# Antibody side-chain chemistry at the surface of a DUF2442 protein

This site, on a DUF2442 domain-containing protein from Bacillota, posed a mixed chemical problem. Its strands displayed leucine, valine and aromatic rings beside aspartate and histidine, with an acidic loop and a helix nearby. An antibody Fv had to cover nonpolar surface while accommodating the polar groups within it.

Target: MAKISYVATCADPEGGTLGTLLDIHFHNGQVLLLSLKSKQDDPDFLRLYRNGKLSFPETDGEGIYWRDGPRLSLSEVMEMARET

Starting Fv: VH: QVQLVQSGAEVKKPGASVKVSCKASGYTSTYALIHWVRQAPGQGLEWMGTIFVDLGYPNYAQKFQGRVSMTRDTSTSTVYMELSSLRYEDTAVYYCAREELEKSGDMFVLPREYRFYWGQGTLVTVSS VL: QSVLTQPASVSGSPGQSITISCTGTSSDVGNYPNISWYQQHPGKAPKLMIYEVDKRPSGVSSRFSGSKSGNTASLTISGLQAEDEADYYCFSYIGILKGVFGGGTKLTVL

Co-folded model of the target and the binder:
Amino acid sequence: MAKISYVATCADPEGGTLGTLLDIHFHNGQVLLLSLKSKQDDPDFLRLYRNGKLSFPETDGEGIYWRDGPRLSLSEVMEMARET
Amino acid sequence: QVQLVQSGAEVKKPGASVKVSCKASGYTSTYALIHWVRQAPGQGLEWMGTIFVDLGYPNYAQKFQGRVSMTRDTSTSTVYMELSSLRYEDTAVYYCAREELEKSGDMFVLPREYRFYWGQGTLVTVSS
Amino acid sequence: QSVLTQPASVSGSPGQSITISCTGTSSDVGNYPNISWYQQHPGKAPKLMIYEVDKRPSGVSSRFSGSKSGNTASLTISGLQAEDEADYYCFSYIGILKGVFGGGTKLTVL
């Protein structure tokens, strides 16, 4: 599996409470658009949303994380993508 | 041959809305982004927003948030950009541009033969 | 949202090479692999010349090349011709649904 190069966010009008889509770019040029709708009841993600921090994900190549917040591993990202 | 044909020029009063259409034909991929870009007279290009046609996901530049709406009608291969509460400074040529993607599993990739096309532009004049 | 910095104008003589710069930050150029360049003649729609920093679409002359170093992307035109006189814009994709243009550069062929 190629490593994550960078991640951006954009609005997801059908994405429930969080309303956020992750725009995930891999080093091999592939792009995954991942809705965060499945996290709409997760207290860590709701806190990010309330604090205005949800739009600032980071990556170490192996996952996506938020400073002082949750982490999504690459396997979690791929599992979430298959559920939609 | 891919073509993007935009609706004709419009003259609007301040405070009105305008809806510009962009109809695509001759394409082979169903996965596309439509970018909306405007250019005021004598000025540079300004990105307004992008819609992922197949999924219907729009993303708007912050400057236009609350005034712009981008929608699509997949049955006619047409996307629309609507700009409301028009001001004199909204006088510009409005372009649509189509960027084709391929899907591989759950991922999107650029095709080996990259395809990017511009519409002819639509002049919108805001005048009393 | 920031505008990428391009020189307002550049000039060259037929047969010369010229380079147009596009400078941003790590958050809009340095970290992103997808930089594109557009050519626009007066009264015409723009035309894509370079995508993904250094790739040419089919039908674009090999006289056009692109590169990136640090926070600066560059478009180089070799063997300058009169028809190259146009406005040139860089665009940085910050995401698949999001990007930012440079301010544009007017190229004059003397």
């Amino acid at each position: 599996m190629a490593k994550i190069s960078y991640v951006a966010t954009c609005a997801d009008p059908e994405g429930g409470t969080l309303g956020t889509l992750l725009d995930i770019h891999f080093h091999n040029g592939q792009v995954l658009l991942l809705s965060l709708k499945s996290k709409q009841d997760d207290p860590d993600f709701l806190r990010l949303y309330r604090n205005g921090k949800l739009s600032f994900p980071e990556t170490d190549g192996e996952g996506i994380y938020w400073r002082d917040g949750p982490r999504l591993s690459l396997s979690e990202v791929m599992e979430m993508a298959r559920e939609t | 041959q891919v073509q993007l044909v935009q609706s004709g020029a419009e003259v609007k009063k301040p405070g009105a809305s305008v809806k510009v259409s962009c109809k695509a034909s001759g394409y082979t991929s169903t996965y596309a982004l439509i970018h909306w870009v405007r250019q005021a007279p004598g000025q540079g290009l300004e990105w307004m927003g992008t819609i992922f046609v197949d999924l219907g996901y729009p993303n708007y530049a912050q400057k236009f948030q609350g005034r712009v709406s981008m929608t699509r009608d997949t049955s006619t291969s047409t996307v629309y950009m609507e700009l409301s509460s028009l001001r004199y400074e909204d006088t510009a040529v409005y372009y649509c541009a189509r960027e084709e993607l391929e899907k591989s599993g759950d991922m999107f990739v650029l095709p080996r033969e990259y395809r990017f096309y511009w519409g002819q532009g639509t002049l919108v004049t805001v005048s009393s | 949202q920031s505008v990428l910095t391009q020189p307002a104008s550049v000039s060259g003589s037929p047969g010369q090479s010229i380079t147009i710069s596009c400078t941003g930050t790590s958050s809009d150029v340095g970290n992103y692999p997808n930089i594109s360049w557009y050519q626009q003649h007066p009264g015409k729609a723009p035309k894509l010349m370079i995508y993904e920093v250094d790739k040419r679409p089919s039908g674009v002359s090999s006289r056009f090349s692109g590169s990136k170093s640090g926070n600066t992307a560059s478009l180089t035109i070799s063997g300058l011709q009169a028809e190259d006189e146009a406005d040139y814009y860089c665009f940085s994709y910050i995401g698949i649904l999001k990007g930012v243009f440079g301010g544009g550069t007017k190229l004059t062929v003397l």

HC and LC denote the binder's heavy and light chains, each numbered sequentially. At the start, HC Met107, Phe108 and Val109 of CDR-H3 lay along target Gln30 to Leu33. CDR-H2 touched target Cys10, Leu21 and Leu33, CDR-L1 covered Tyr6, and CDR-L3 met Cys10, Asp23, Val31 and Leu33.

Each mutant was compared with the template, the best design at that point. All structures, gains, losses and ties were computed rather than measured.

## Aspartate in place of LC Ile96

For aspartate in place of LC Ile96, the model expected binding to fall sharply. This CDR-L3 isoleucine had rested against target Asp23, Val31 and Leu33, its backbone hydrogen-bonded to Asp23. The mutant could not be placed reliably, but a carboxylate so near Asp23 would probably be repelled.

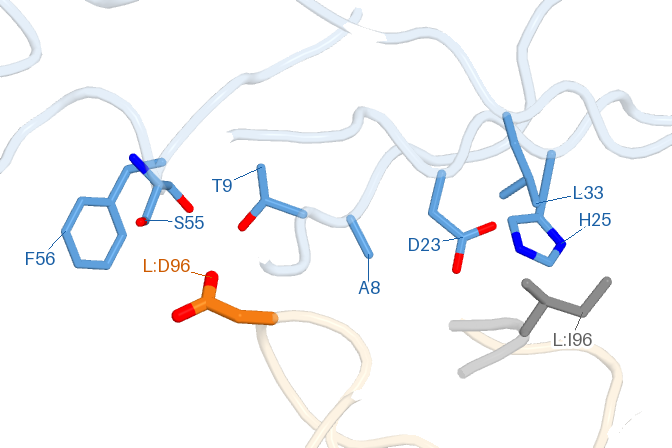
Aspartate (orange) in place of LC Ile96 (gray), overlaid on the template pose near target Asp23, His25 and Leu33 (blue). In every panel, a dashed line is a polar contact in that particular model; a bond that most other predictions lack is treated as absent in the text.

## Tyrosine in place of HC Phe108

Following mutation of HC Phe108 to tyrosine, the Fv was predicted to bind about as tightly as the template. Both rings lay against target Leu33, and the main-chain hydrogen bond with target Val31 persisted. The hydroxyl apparently added little, and phenylalanine stayed.

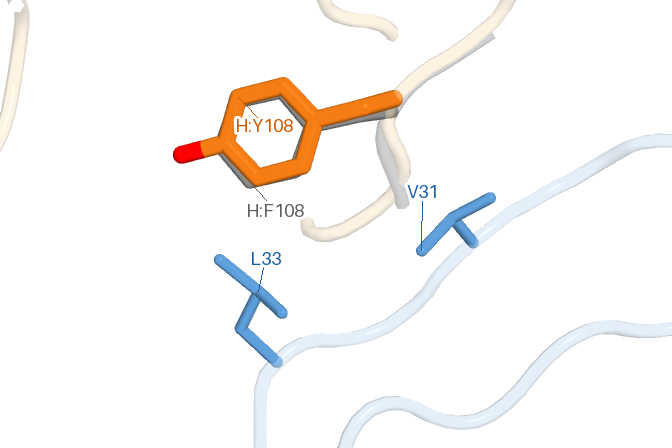
Tyrosine in place of HC Phe108, with target Val31 and Leu33.

## Arginine in place of LC Leu97

With arginine in place of LC Leu97, predicted affinity fell steeply. The leucine had covered target Cys10, whereas the mutant had no dependable bound structure. A long, charged side chain was probably a poor partner for that small, weakly polar residue.

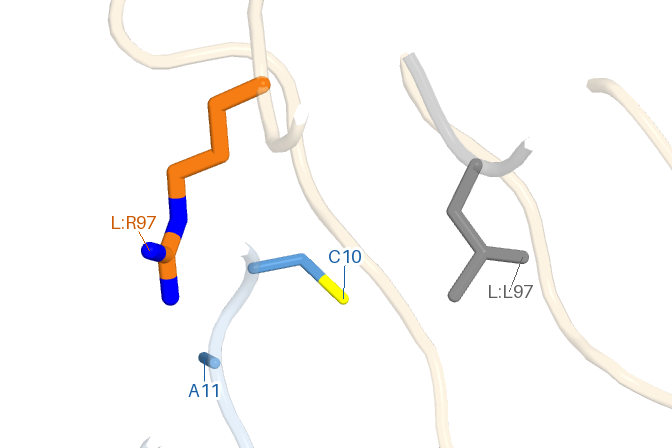
Arginine in place of LC Leu97, overlaid on the template pose near target Cys10 and Ala11.

## Tryptophan in place of HC Asn59

Against the template, tryptophan in place of HC Asn59 gave much weaker computed binding. This CDR-H2 asparagine had also touched target Cys10. The mutant's placement was uncertain, but the indole may have been too large for a spot shared with LC Leu97.

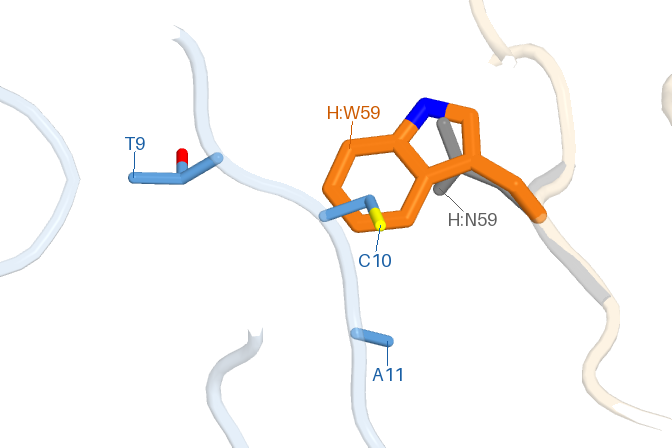
Tryptophan in place of HC Asn59, overlaid on the template pose near target Thr9, Cys10 and Ala11.

## Leucine in place of HC Asp106

As for leucine in place of HC Asp106, the Fv ended up binding far better in the model. The CDR-H3 aspartate had only grazed target Val31, Leu32, Ala81 and Arg82, while leucine settled against Ala81 and Arg82 in the helix. Despite its positive charge, this patch seemed to offer mainly nonpolar surface, through the alanine methyl and the arginine's aliphatic stem. The mutant became the template.

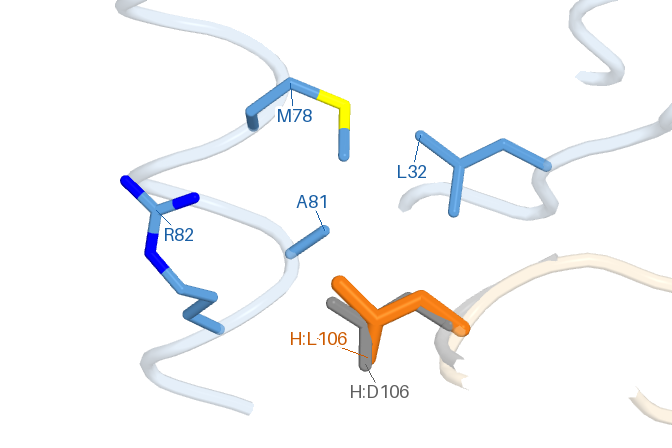
Leucine in place of HC Asp106, with target Leu32, Met78, Ala81 and Arg82.

## Lysine in place of LC Gly95

For lysine in place of LC Gly95, the model expected a large drop in binding. The CDR-L3 glycine had skimmed target Tyr6, Asp23 and His25, and no trustworthy complex emerged with lysine. Lack of room may have outweighed any attraction to Asp23.

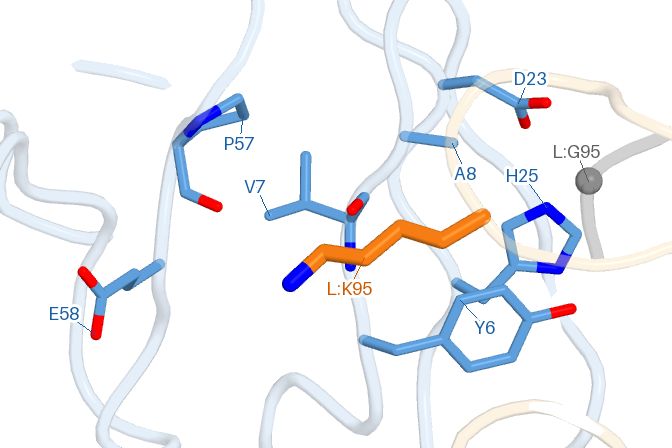
Lysine in place of LC Gly95, overlaid on the template pose near target Tyr6, Asp23 and His25.

## Isoleucine in place of HC Met107

Following mutation of HC Met107 to isoleucine, the Fv was predicted to bind far less tightly. Methionine had reached target Phe26, Gln30, Leu32 and Met78. Isoleucine added Val31 but lost Phe26 and Met78, suggesting that its shorter, branched chain could not reach as deeply. A new hydrogen bond from the LC Ile96 backbone to target His25 did not compensate.

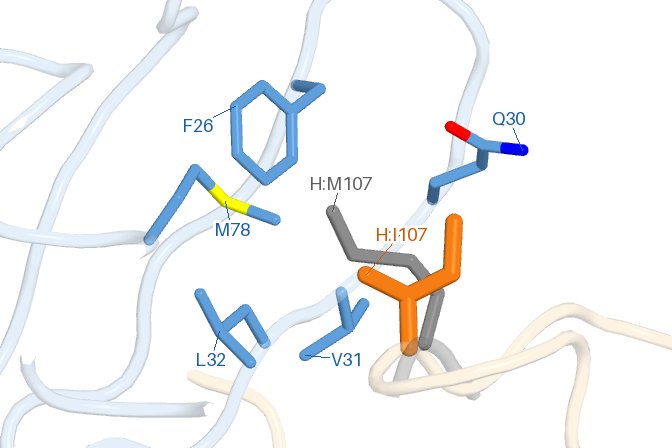
Isoleucine in place of HC Met107, with target Phe26, Gln30, Val31, Leu32 and Met78.

## Proline in place of HC Leu110

With proline in place of HC Leu110, computed affinity rose. The leucine had made no lasting target contact, whereas proline sat against target Gly29, although HC Met107 lost touch with target Met78. The compact ring plausibly suited the exposed backbone at glycine and may have stiffened CDR-H3. The mutation was carried forward.

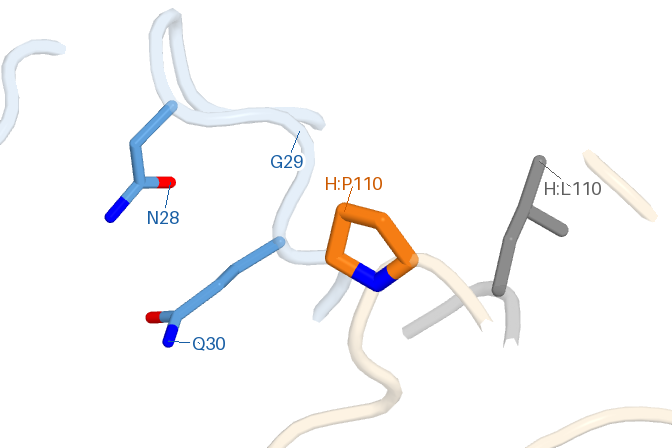
Proline in place of HC Leu110, with target Asn28, Gly29 and Gln30.

## Arginine in place of HC Pro110

Relative to the new template, arginine in place of HC Pro110 was predicted to bind more weakly. Contact with target Gly29 vanished, and arginine found no stable partner. HC Met107 regained target Met78, but that apparently mattered less than proline's fit or rigidity.

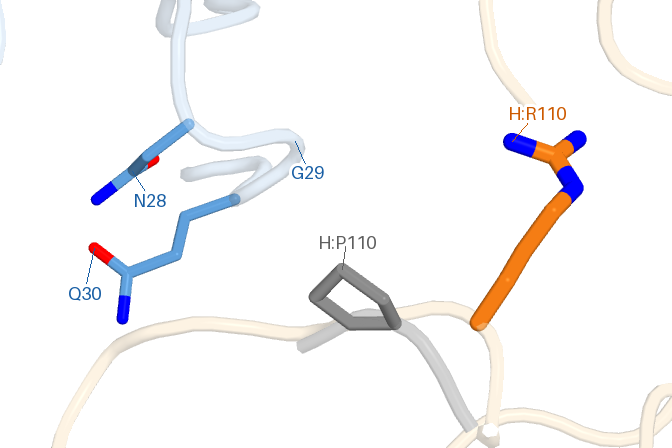
Arginine in place of HC Pro110, with target Asn28, Gly29 and Gln30.

## Phenylalanine in place of HC Leu33

As for phenylalanine in place of HC Leu33, modelled binding ended up far worse. Neither residue at this CDR-H1 position consistently touched the target, and HC Met107 recovered target Met78. The contacts did not explain the loss.

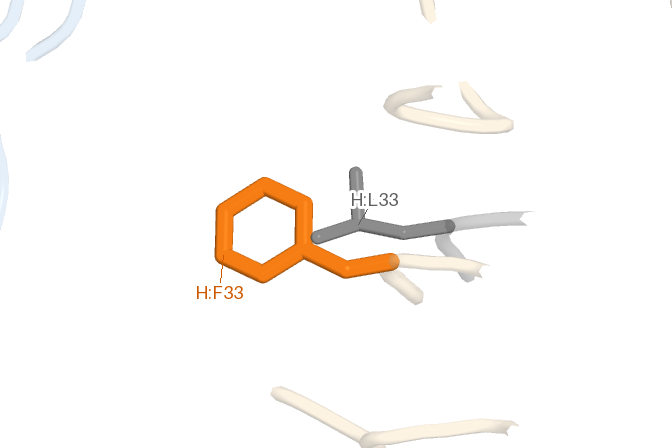
Phenylalanine in place of HC Leu33, with no target residue near enough to draw.

## Aspartate in place of HC Tyr57

For aspartate in place of HC Tyr57, the model expected binding to fall heavily. In the template, this CDR-H2 ring lay across target Pro13, Glu14 and Leu21. Aspartate gave up that packing and put a negative charge near target Asp12, and both changes probably hurt. HC Met107 again reached target Met78.

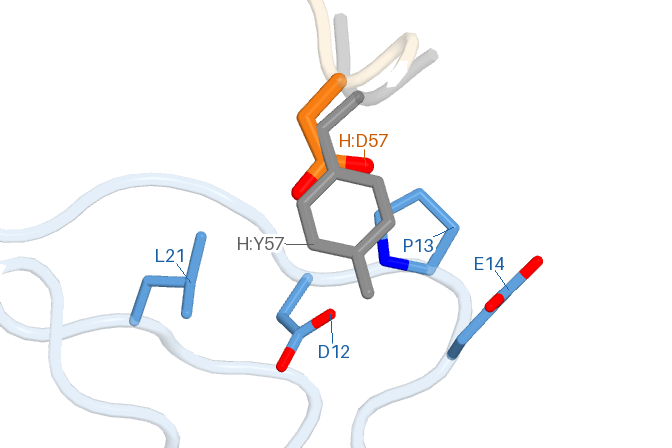
Aspartate in place of HC Tyr57, with target Asp12, Pro13, Glu14 and Leu21.

## Leucine in place of LC Tyr32

Following mutation of LC Tyr32 to leucine, the Fv was expected to bind about as tightly as before. This CDR-L1 position lost its contact with target Tyr6, and HC Asn59 left target Cys10. Neither contact appeared essential, though the template kept its tyrosine.

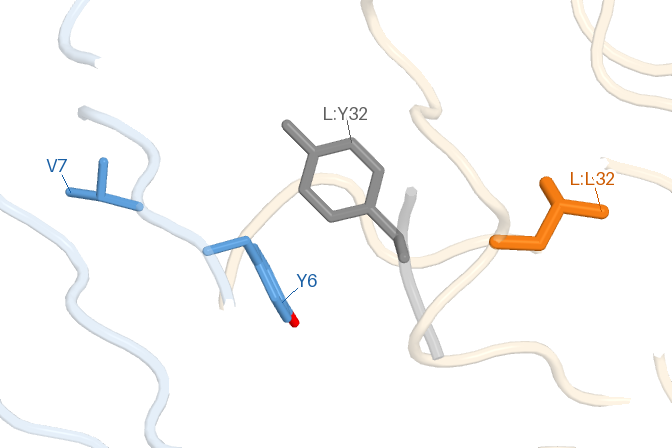
Leucine in place of LC Tyr32, with target Tyr6 and Val7.

## Isoleucine in place of HC Met107, alongside HC Pro110

With isoleucine in place of HC Met107 in the proline-bearing template, predicted affinity fell. Target Gln30 and Leu32 stayed in contact, but Phe26 was lost again. Because this template already lacked the contact with target Met78, the result pointed to Phe26 as a likely reason for preferring methionine.

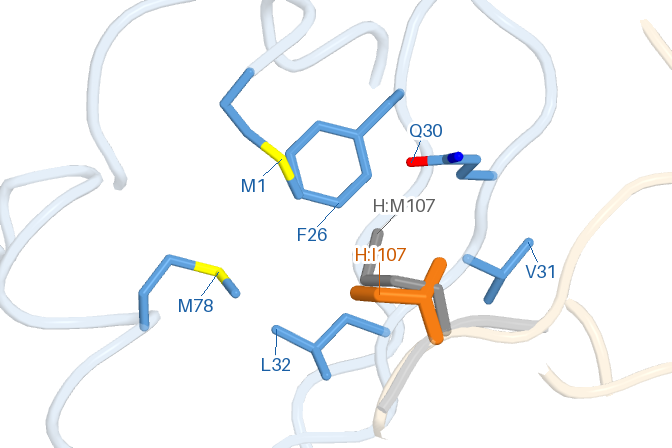
Isoleucine in place of HC Met107, with target Met1, Phe26, Gln30, Leu32 and Met78.

## Aspartate in place of LC Gly95

Compared with the template, aspartate in place of LC Gly95 gave far weaker predicted binding. Glycine had lightly brushed target Tyr6, Ala8, Asp23 and His25. The mutant's binding geometry was unresolved, leaving crowding and repulsion from Asp23 as plausible causes.

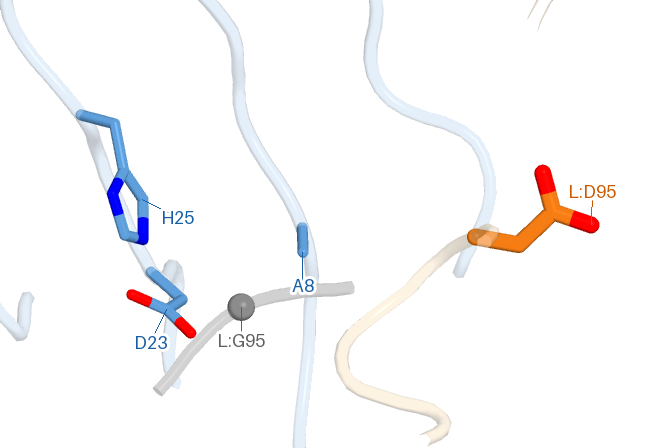
Aspartate in place of LC Gly95, overlaid on the template pose near target Ala8, Asp23 and His25.

## Histidine in place of LC Gly95

As for histidine in place of LC Gly95, the Fv ended up binding worse in the model. Where glycine had made only glancing contact, histidine pressed against target Ala8, Asp23 and His25 and hydrogen-bonded to Asp23. However, LC Pro33 came away from target Tyr6, suggesting that fitting a side chain here disturbed the neighbouring interface.

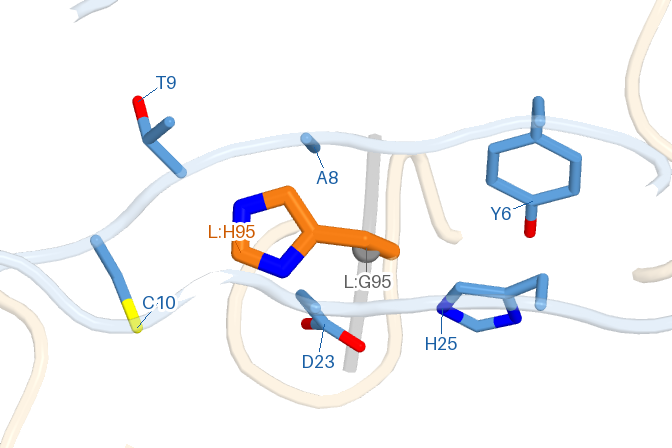
Histidine in place of LC Gly95, with target Tyr6, Ala8, Asp23 and His25.

## Glutamine in place of HC Pro110

For glutamine in place of HC Pro110, the model expected binding to decline. Like arginine, glutamine left target Gly29 without finding another partner. HC Met107 regained target Met78, but HC Leu106 lost target Arg82, consistent with proline helping to position the loop.

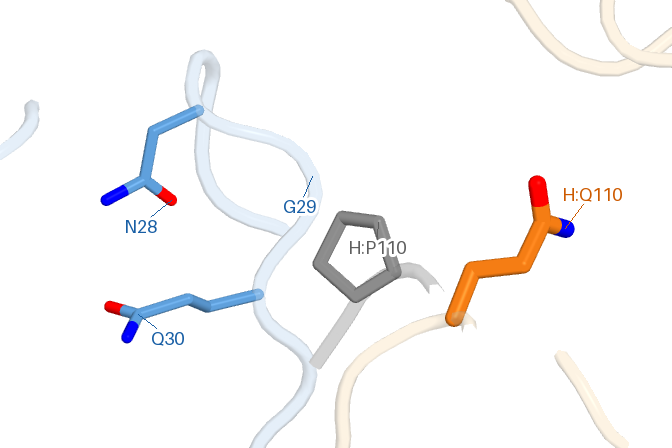
Glutamine in place of HC Pro110, with target Asn28, Gly29 and Gln30.

## Threonine in place of LC Ile96

Following mutation of LC Ile96 to threonine, the Fv was predicted to bind more tightly. Threonine kept the backbone hydrogen bond to target Asp23 and traded packing against Val31 and Leu33 for side-chain hydrogen bonds to Asp23 and His25. A neutral hydroxyl probably satisfied these polar groups without the repulsion expected of aspartate. This mutant became the template.

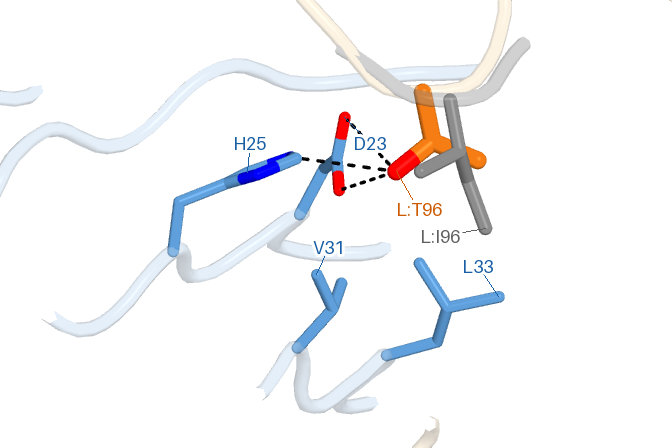
Threonine in place of LC Ile96, with target Asp23, His25, Val31 and Leu33.

## Phenylalanine in place of LC Tyr32

With phenylalanine in place of LC Tyr32, computed affinity stayed about where it was. Either ring leaned on target Tyr6, so the binder's hydroxyl seemed dispensable. Tyrosine was retained.

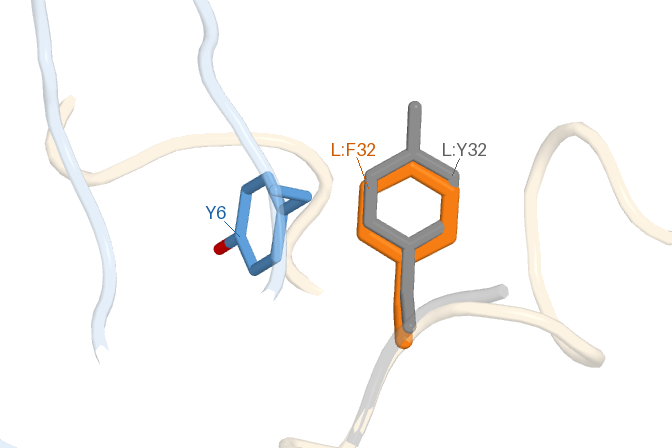
Phenylalanine in place of LC Tyr32, with target Tyr6.

## The design with HC Leu106, HC Pro110 and LC Thr96

The best design combined leucine in place of HC Asp106, proline in place of HC Leu110 and threonine in place of LC Ile96. It was predicted to bind far better than the starting Fv, with a confidently modelled interface.

Final Fv: VH: QVQLVQSGAEVKKPGASVKVSCKASGYTSTYALIHWVRQAPGQGLEWMGTIFVDLGYPNYAQKFQGRVSMTRDTSTSTVYMELSSLRYEDTAVYYCAREELEKSGLMFVPPREYRFYWGQGTLVTVSS VL: QSVLTQPASVSGSPGQSITISCTGTSSDVGNYPNISWYQQHPGKAPKLMIYEVDKRPSGVSSRFSGSKSGNTASLTISGLQAEDEADYYCFSYIGTLKGVFGGGTKLTVL

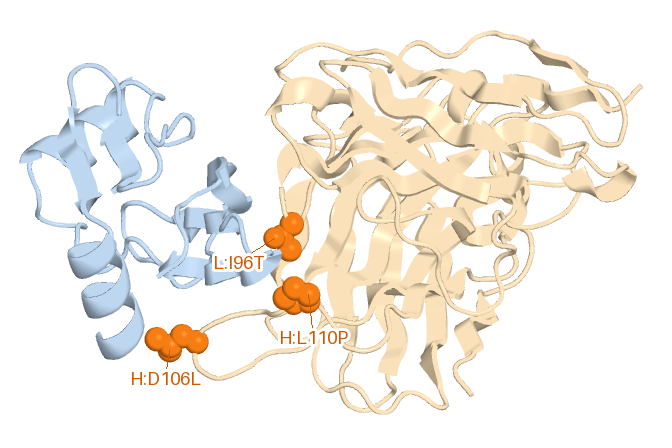
The final complex, with the target pale blue, the binder pale orange and the mutated side chains as orange spheres.

The predictions favored a largely nonpolar CDR-H3. Leucine at HC 106, against target Ala81 and Arg82, brought the largest gain. Long, flexible methionine suited HC 107, finally touching target Met1, Phe26, Gln30, Leu32 and Met78. Phenylalanine or tyrosine served at HC 108, covering target Leu33 while the backbone paired with Val31, and proline fitted best at HC 110, against target Gly29.

Around target Asp23 and His25, they favored small, neutral residues: glycine at LC 95 and hydrogen-bonding threonine at LC 96. HC Tyr57 covered target Pro13 and Leu21 and ultimately hydrogen-bonded to Asp12, while LC Leu97 supplied nonpolar contact with target Cys10. LC 32 tolerated leucine or phenylalanine. HC Phe52, HC Val109 and LC Pro33 also lined the interface but were never varied.

The predictions argued against carboxylates near target Asp12 or Asp23, side chains at LC 95, arginine at LC 97, isoleucine at HC 107, long polar residues at HC 110, and bulky aromatics at HC 33 or HC 59.